The starting design is a 63-residue minibinder that lays two helices against FetA, a probable iron export ATP-binding protein.

Target sequence: MQENSPLLQLQNVGYLAGDAKILNNINFSLRAGEFKLITGPSGCGKSTLLKIVASLISPTSGTLLFEGEDVSTLKPEIYRQQVSYCAQTPTLFGDTVYDNLIFPWQIRNRQPDPAIFLDFLERFALPDSILTKNIAELSGGEKQRISLIRNLQFMPKVLLLDEITSALDESNKHNVNEMIHRYVREQNIAVLWVTHDKDEINHADKVITLQPHAGEMQEARYELA

Starting design: QKKSKSEKKKKKRLKILFKAFDQAIKQIEEEFKKGEITEEEAEEMIEELFYSFDVFLYYVLNN

Here is the predicted structure of the unmutated complex.
């Protein structure tokens, strides 16, 4: 029987910014239920790699496959429903936290379910009273968690996380990491996580390190399947 | 011809989407004018906002 086929495959992916090689000959795969952490020195192409996978920018060479199909042949708005990108500095909408949590439901023409978003608030250590708070009054860490919850209510197949705990204290960083790992295990989503945080790197099972020269990848041998 | 109720609901959700994005853009501009974010930060926030817009627009148009 076929094993878990890769959701994403990068085949000889490269990216040139002018004459500068930002990424060179990147090869890896990502399967449902996998969590891979991407790290490396500043300027080695980590965010560029995530933006390519997110379809924000196109690779200058190589092929990106999603479920066996070349992403360049897919409609971006359909692909991006399955592959969600969470940036370090999130933008919130409307007036209140509540407005942001019901927004994904409203645009999908579905009734918001308070049991779902209240459960997410509890899991991410946010009180129910935050719902009426104006978004202008939120801390950076509160904004990061609200933005993440907004995305997670309609879970994608692949979640791309770009330094999304940077404004959190250590206990909330640990909590967010725990919750994402739980969703990987329990909901079989796949995650690529870019971070500079040493504790997050040290606790990761699978680490991809981008090289300082030409942005080549080396995947760590530590696997805890 | 008789899809006016479905189109009316779709137009209402489009208005919600555009209002949300207009408010977000104005918020980013205000933060930039107050010096709370740099021009580079504002540009990245706007880029990511439009990334989200394409997906949300798809949901509005197809549901």
């Amino acid at each position: 029987m076929q094993e878990n086929s890769p959701l994403l495959q990068l085949q000889n992916v490269g990216y040139l910014a002018g004459d500068a090689k930002i990424l060179n000959n990147i090869n890896f795969s990502l399967r449902a239920g996998e969590f891979k952490l991407i790290t490396g020195p500043s300027g080695c192409g980590k965010s560029t790699l995530l933006k390519i996978v997110a379809s924000l920018i196109s690779p200058t060479s190589g092929t990106l496959l999603f479920e066996g199909e070349d992403v360049s042949t897919l409609k971006p708005e359909i692909y991006r429903q399955q592959v969600s990108y969470c940036a370090q500095t999130p933008t919130l909408f409307g007036d209140t936290v509540y407005d942001n949590l019901i927004f994904p439901w409203q645009i999908r023409n579905r009734q918001p379910d308070p049991a779902i978003f209240l459960d997410f608030l509890e899991r991410f250590a946010l009180p129910d009273s935050i719902l009426t708070k104006n978004i202008a009054e939120l801390s950076g860490g509160e904004k990061q968690r609200i933005s993440l919850i907004r995305n997670l209510q309609f879970m994608p197949k692949v979640l791309l996380l770009d330094e999304i705990t940077s404004a959190l204290d250590e206990s909330n960083k640990h909590n967010v990491n725990e919750m994402i790992h739980r969703y990987v295990r329990e909901q079989n989503i796949a995650v690529l996580w870019v971070t500079h945080d040493k504790d997050e790197i040290n606790h990761a099972d699978k680490v991809i390190t981008l090289q300082p020269h030409a942005g080549e990848m080396q995947e760590a041998r530590y696997e805890l399947a | 011809q008789k899809k006016s109720k479905s189109e009316k609901k779709k137009k209402k959700r489009l208005k919600i989407l555009f209002k949300a994005f207009d408010q977000a853009i104005k918020q980013i501009e205000e933060e930039f004018k107050k010096g709370e974010i740099t021009e580079e930060e504002a540009e990245e926030m706007i880029e990511e906002l439009f990334y989200s817009f394409d997906v949300f627009l798809y949901y509005v148009l197809n549901n």

The binder's first helix rests I16, A20 and A24 on a hydrophobic patch formed by target F93 and F103. Its second helix runs from target T89, past L56 and R80, to I107 and R108. Every structure and binding effect described here is computed, not measured. Each mutant is built on, and compared with, the current lead, which at first is the starting design.

## Mutant 1

In Q27->R/Y51->H/F56->Y, the original Q27 has no stable contact, Y51 touches target L56, and F56 lies against target F103 and I107. The combination is predicted to strengthen binding and becomes the current lead.

R27 forms a salt bridge with target D95, hydrogen-bonds to the G94 backbone and touches I135. H51 adds a hydrogen bond to target R80, while Y56 also reaches target F93. The longer reach and new polar partners plausibly help, though no single change can take the credit.

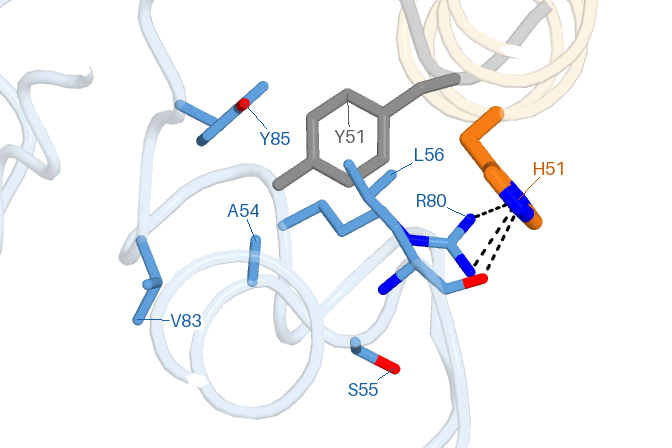
Y51->H, with the old side chain in gray, the new one in orange, and target residues including A54, L56 and R80 in blue. In every panel, a dashed line is a polar contact in that particular model; the text goes by what most predictions agree on, which may be fewer bonds.

## Mutant 2

A20->I/Y58->S alters an alanine on target F93 and F103 and a tyrosine on target E77, I78 and Q81. It is predicted to weaken binding and is dropped. I20 keeps both partners, while S58 hydrogen-bonds to target Q81 but loses I78. Lost ring packing or crowding by isoleucine could be responsible.

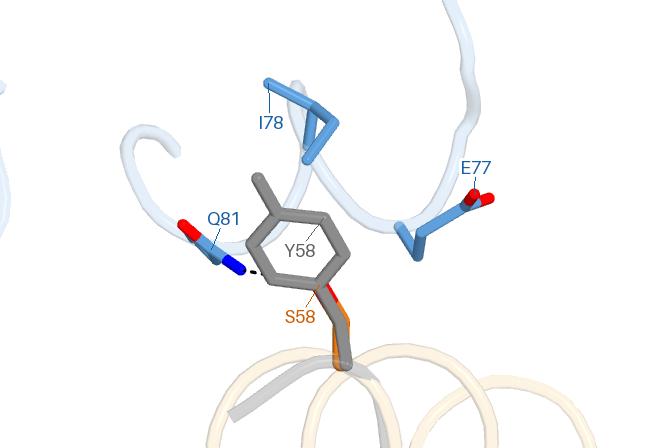
Y58->S beside target E77, I78 and Q81.

## Mutant 3

E41->Q/M45->S replaces a glutamate without a lasting contact and a methionine resting on target T89. This pair is predicted to improve binding and is carried forward in the current lead.

S45 hydrogen-bonds to the backbone of target T89, a residue Q41 only grazes. A small hydroxyl may suit this loop's backbone better than a long nonpolar chain. Nearby, binder E47 takes over from E44 in a salt bridge with target K51, and E44 sits near the like-charged target D162. Binder H51 loses its hydrogen bond to target R80.

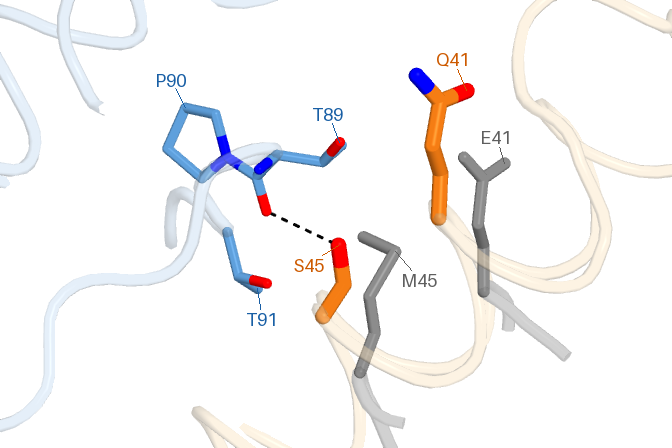
E41->Q/M45->S beside target T89, P90 and T91.

## Mutant 4

In I16->F/E47->G/V55->G, I16 starts on target F103, E47 pairs with target K51, and V55 touches target R80 and Q81. The mutant is predicted to impair binding severely. No reliable placement emerges, so new contacts are unknown. The glycines remove contacting side chains and probably loosen the second helix.

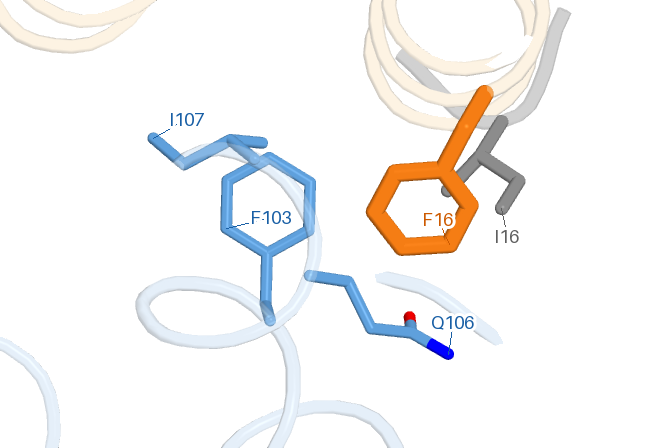
I16->F with target F103, Q106 and I107.

## Mutant 5

I16->F/F18->Y/A20->S changes I16 and A20, both on the target's phenylalanine patch, and F18, which has no regular partner. It is predicted to leave binding about the same, so the current lead stays. F16 extends to target Q106 and I107, while S20 keeps only target F103. This tolerance of F16 suggests that the glycines caused the trouble in mutant 4.

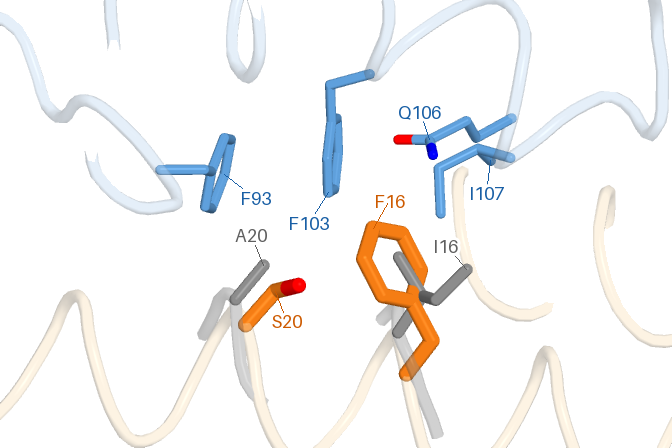
I16->F/A20->S near target F93, F103, Q106 and I107.

## Mutant 6

Before K9->S/S45->M/S52->L, K9 brushes target N109, S45 bonds to the target T89 backbone, and S52 makes no persistent contact. Together the changes are predicted to weaken binding.

S9 hydrogen-bonds to target N109 and L52 reaches target F93. M45 rests on target T89 and makes a backbone hydrogen bond with T91. These gains may not repay the lost hydrogen bonds from binder S45, E48 and H51 to the target backbone.

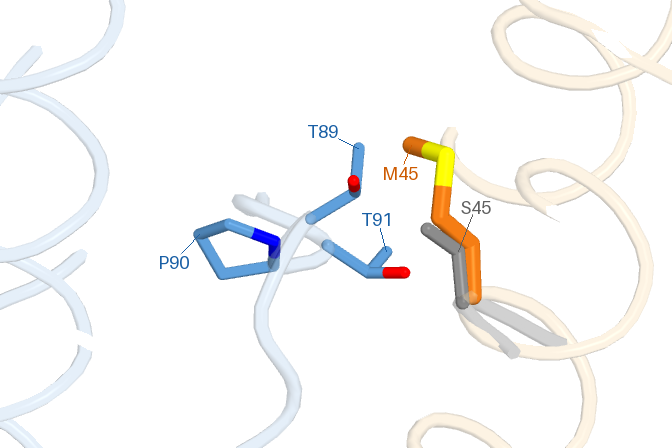
S45->M at target T89, P90 and T91.

## Mutant 7

H51->N/D54->H alters the middle of the second helix. In the current lead, H51 hydrogen-bonds to the backbone of target A54 and V83, amid L56, R80, S84 and Y85. Binder D54 touches target E77 and forms a salt bridge with R80. The pair is predicted to weaken binding greatly.

N51 retains only target L56 and R80, and H54 scarcely meets target E77. The likely cost is losing a snug polar ring and a charge pair together.

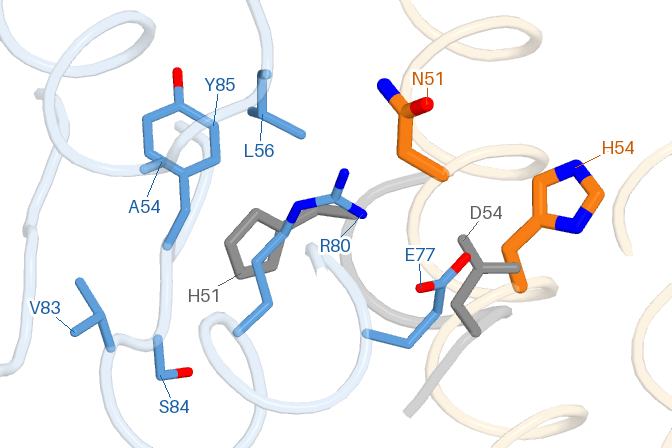
H51->N/D54->H among target A54, L56, E77, R80, V83 and Y85.

## Mutant 8

S45->M/V55->G replaces the serine bonded to target T89 and the valine against target R80 and Q81. It is predicted to impair binding sharply. M45 touches T89 of the target without that bond, and G55 only skims target E77 and Q81. Glycine probably leaves a gap and a less stable helix, although methionine may share the blame.

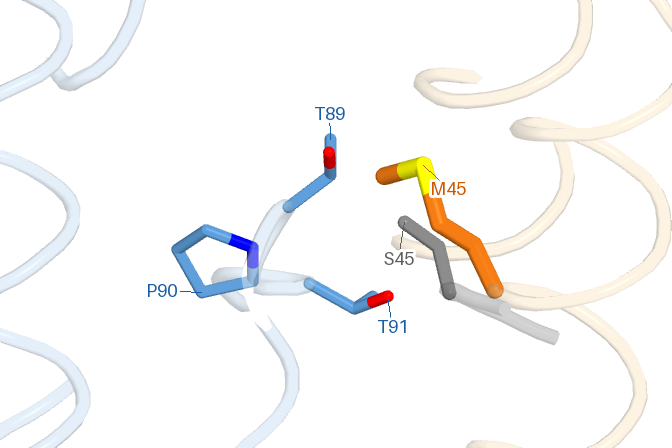
S45->M next to target T89, P90 and T91.

## Mutant 9

In R27->L/Y58->Q, the outgoing arginine bonds to the backbone of target L92 and G94 and touches I135, while the tyrosine covers target E77, I78 and Q81. This mutant is predicted to weaken binding by a wide margin. L27 keeps target I135, but its side chain cannot donate hydrogen bonds, and Q58 makes only glancing contact. Either loss could matter.

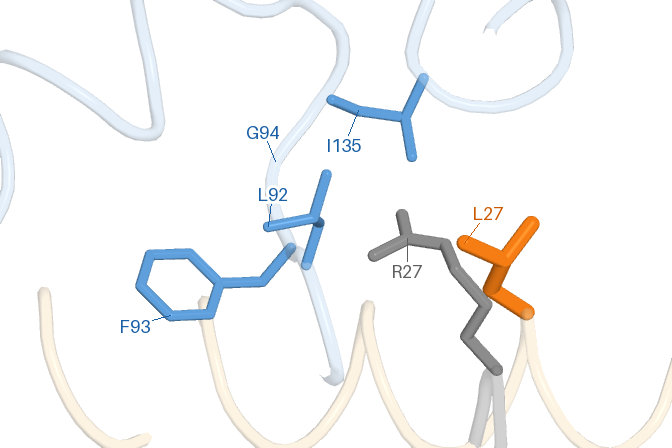
R27->L near target L92, F93, G94 and I135.

## Mutant 10

A20->S/Y59->A changes the alanine on target F93 and F103 and a tyrosine that touches target Q81, I107 and R108, hydrogen-bonding to the last. Binding is predicted to stay essentially unchanged, and the current lead is kept.

S20 holds both phenylalanines, A59 hardly reaches the target, and binder Y56 and N63 pick up target P104 and R108, respectively. Despite its contacts, Y59 appears dispensable, perhaps because its neighbours compensate.

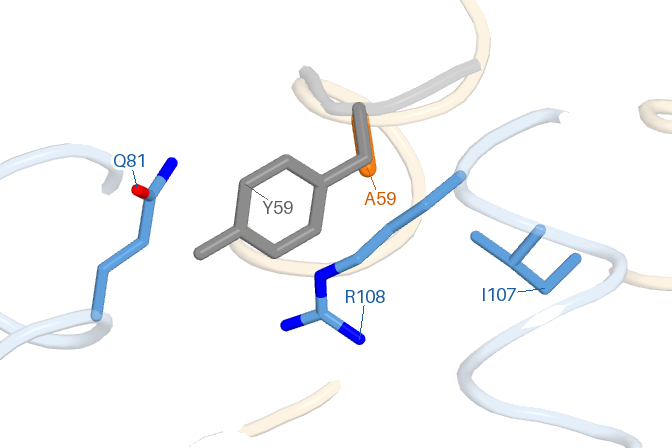
Y59->A beside target Q81, I107 and R108.

## Mutant 11

I16->F/V60->I/N62->T involves I16 on target F103, V60 on target I107, and the unengaged N62. The set is predicted to impair binding. F16 adds target Q106 and T62 remains free, but I60 makes little contact with target I107, and binder L17 loses it. Since F16 is tolerated in mutant 5, disturbed packing around target I107 is a reasonable suspect.

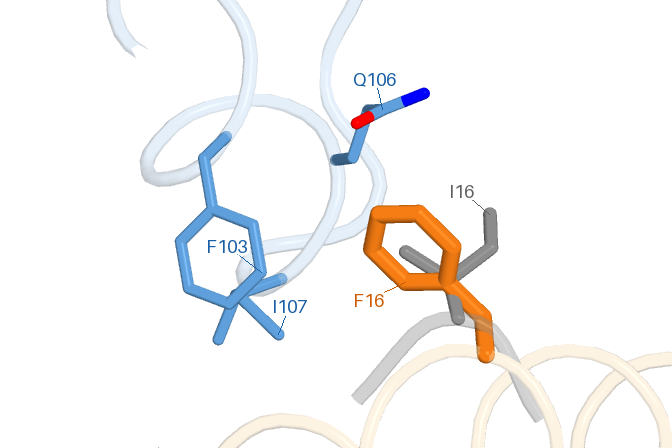
I16->F facing target F103, Q106 and I107.

## Mutant 12

R27->Q/Y56->L/N63->W replaces the arginine bonded to target L92 and G94, the tyrosine spanning target F93, F103 and I107, and an asparagine with a backbone hydrogen bond to target N109. It is predicted to weaken binding drastically. The binder's position becomes uncertain, so contacts offer no explanation. Losing both the arginine's reach and the aromatic ring is one possible cause.

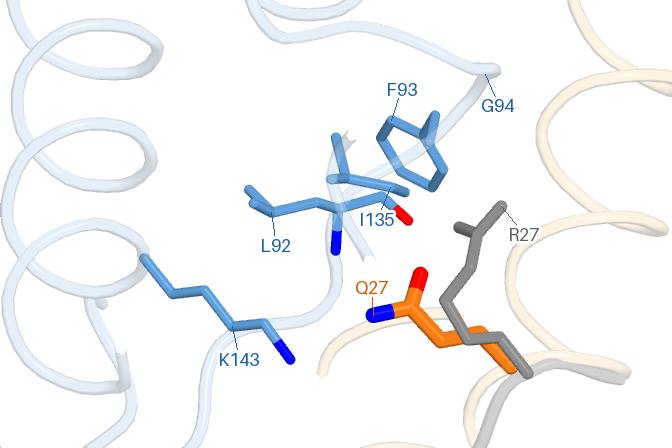
R27->Q with target L92, G94, I135 and K143.

## Mutant 13

With S45->M/Y58->G, the residues replaced are the serine at target T89 and the tyrosine over target E77, I78 and Q81. The changes are predicted to impair binding greatly. M45 lacks the serine's hydrogen bond, G58 just brushes target E77, and binder E47 loses its salt bridge with target K51. The second helix seems to lose its hold at several points.

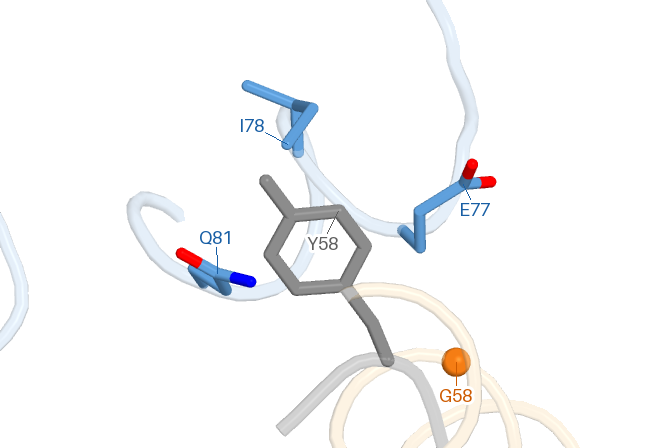
Y58->G opposite target E77, I78 and Q81.

## Mutant 14

Y56->F/Y58->I changes two tyrosines, the first on target F93, F103 and I107 and the second on target E77, I78 and Q81. The mutant is predicted to weaken binding severely. Binder F56 and F21 both lose target F93, and I58 keeps only target E77. Hydrophobicity alone is apparently insufficient, perhaps because a branched chain cannot cover the same surface as a flat ring.

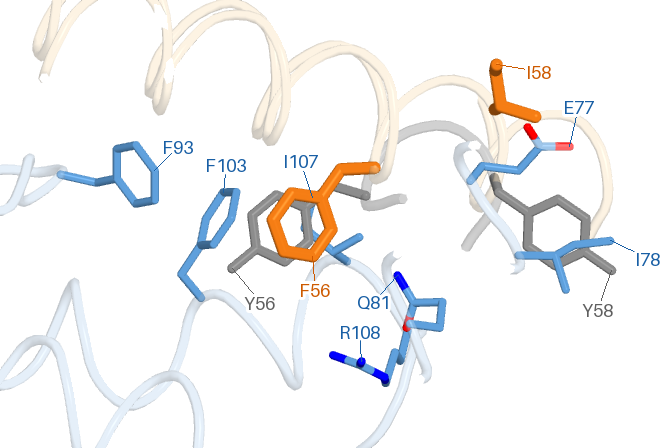
Y56->F/Y58->I with target E77, I78, Q81, F93, F103 and I107.

## Mutant 15

A20->W/R27->V exchanges the alanine on target F93 and F103 and the arginine at target L92, G94 and I135. It is predicted to impair binding heavily. W20 keeps both phenylalanines, but V27 merely grazes target L92, and binder F21 and S45 lose contacts. Tryptophan may wedge the helix outward, while valine cannot replace the arginine's hydrogen bonds.

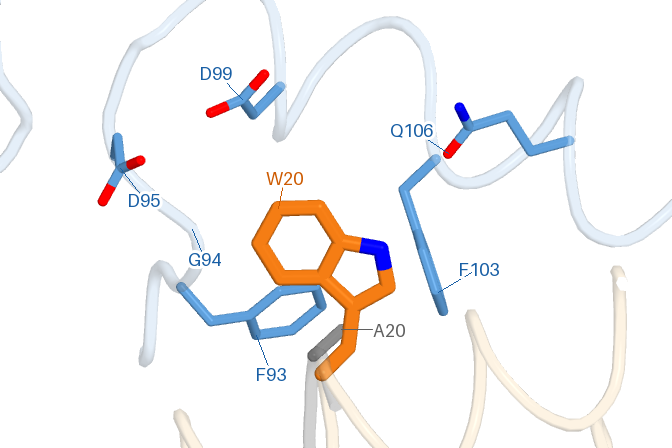
A20->W among target F93, G94, D95 and F103.

## Mutant 16

In A20->L/R27->M/S45->Y, A20 starts on the target's phenylalanine patch, while R27 and S45 bond to its loop backbone. The trio is predicted to weaken binding greatly, and no dependable bound arrangement is found. Extra bulk at two small positions and the loss of arginine's hydrogen bonds are plausible causes.

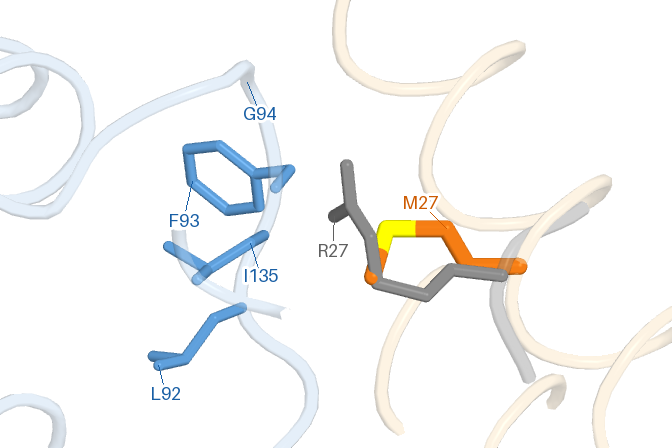
R27->M with target L92, F93, G94 and I135.

## What the target favors

The best design is mutant 3, which carries Q27->R/E41->Q/M45->S/Y51->H/F56->Y. It is predicted to bind far better than the start, and its interface is modelled with confidence.

Final design: QKKSKSEKKKKKRLKILFKAFDQAIKRIEEEFKKGEITEEQAEESIEELFHSFDVYLYYVLNN

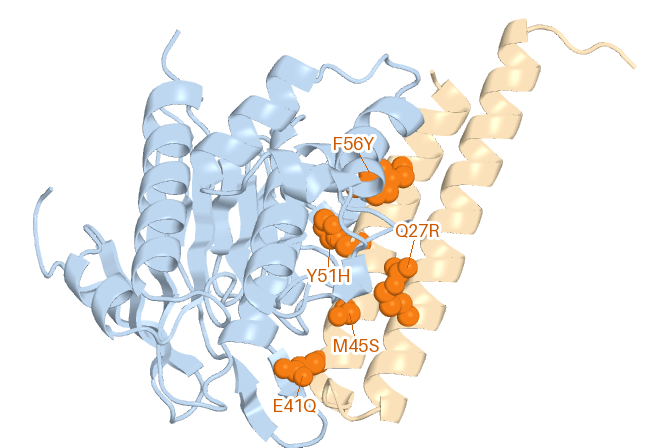
The final complex, with the target in pale blue, the binder in pale orange, and side chains that differ from the start as orange spheres.

Because every mutant combines changes, preferences at single positions are inferences. The predictions favor hydrophobic cover over target F93, F103 and I107, with a small residue at binder position 20, tyrosine at 56 and valine at 60. They also favor binder V55 and an aromatic Y58 against the target helix from E77 to Q81.

Around this packing, they favor side chains that hydrogen-bond to the target backbone: a long arginine at binder position 27, a small serine at 45 and histidine at 51. Acidic residues at binder positions 47 and 54 complement target K51 and R80. Binder positions 16, 18 and 59 appear more forgiving. The changes to avoid, by these predictions, are glycine in the second helix, bulk at 20 or 45, uncharged replacements for R27, and loss of the rings at 51, 56 or 58.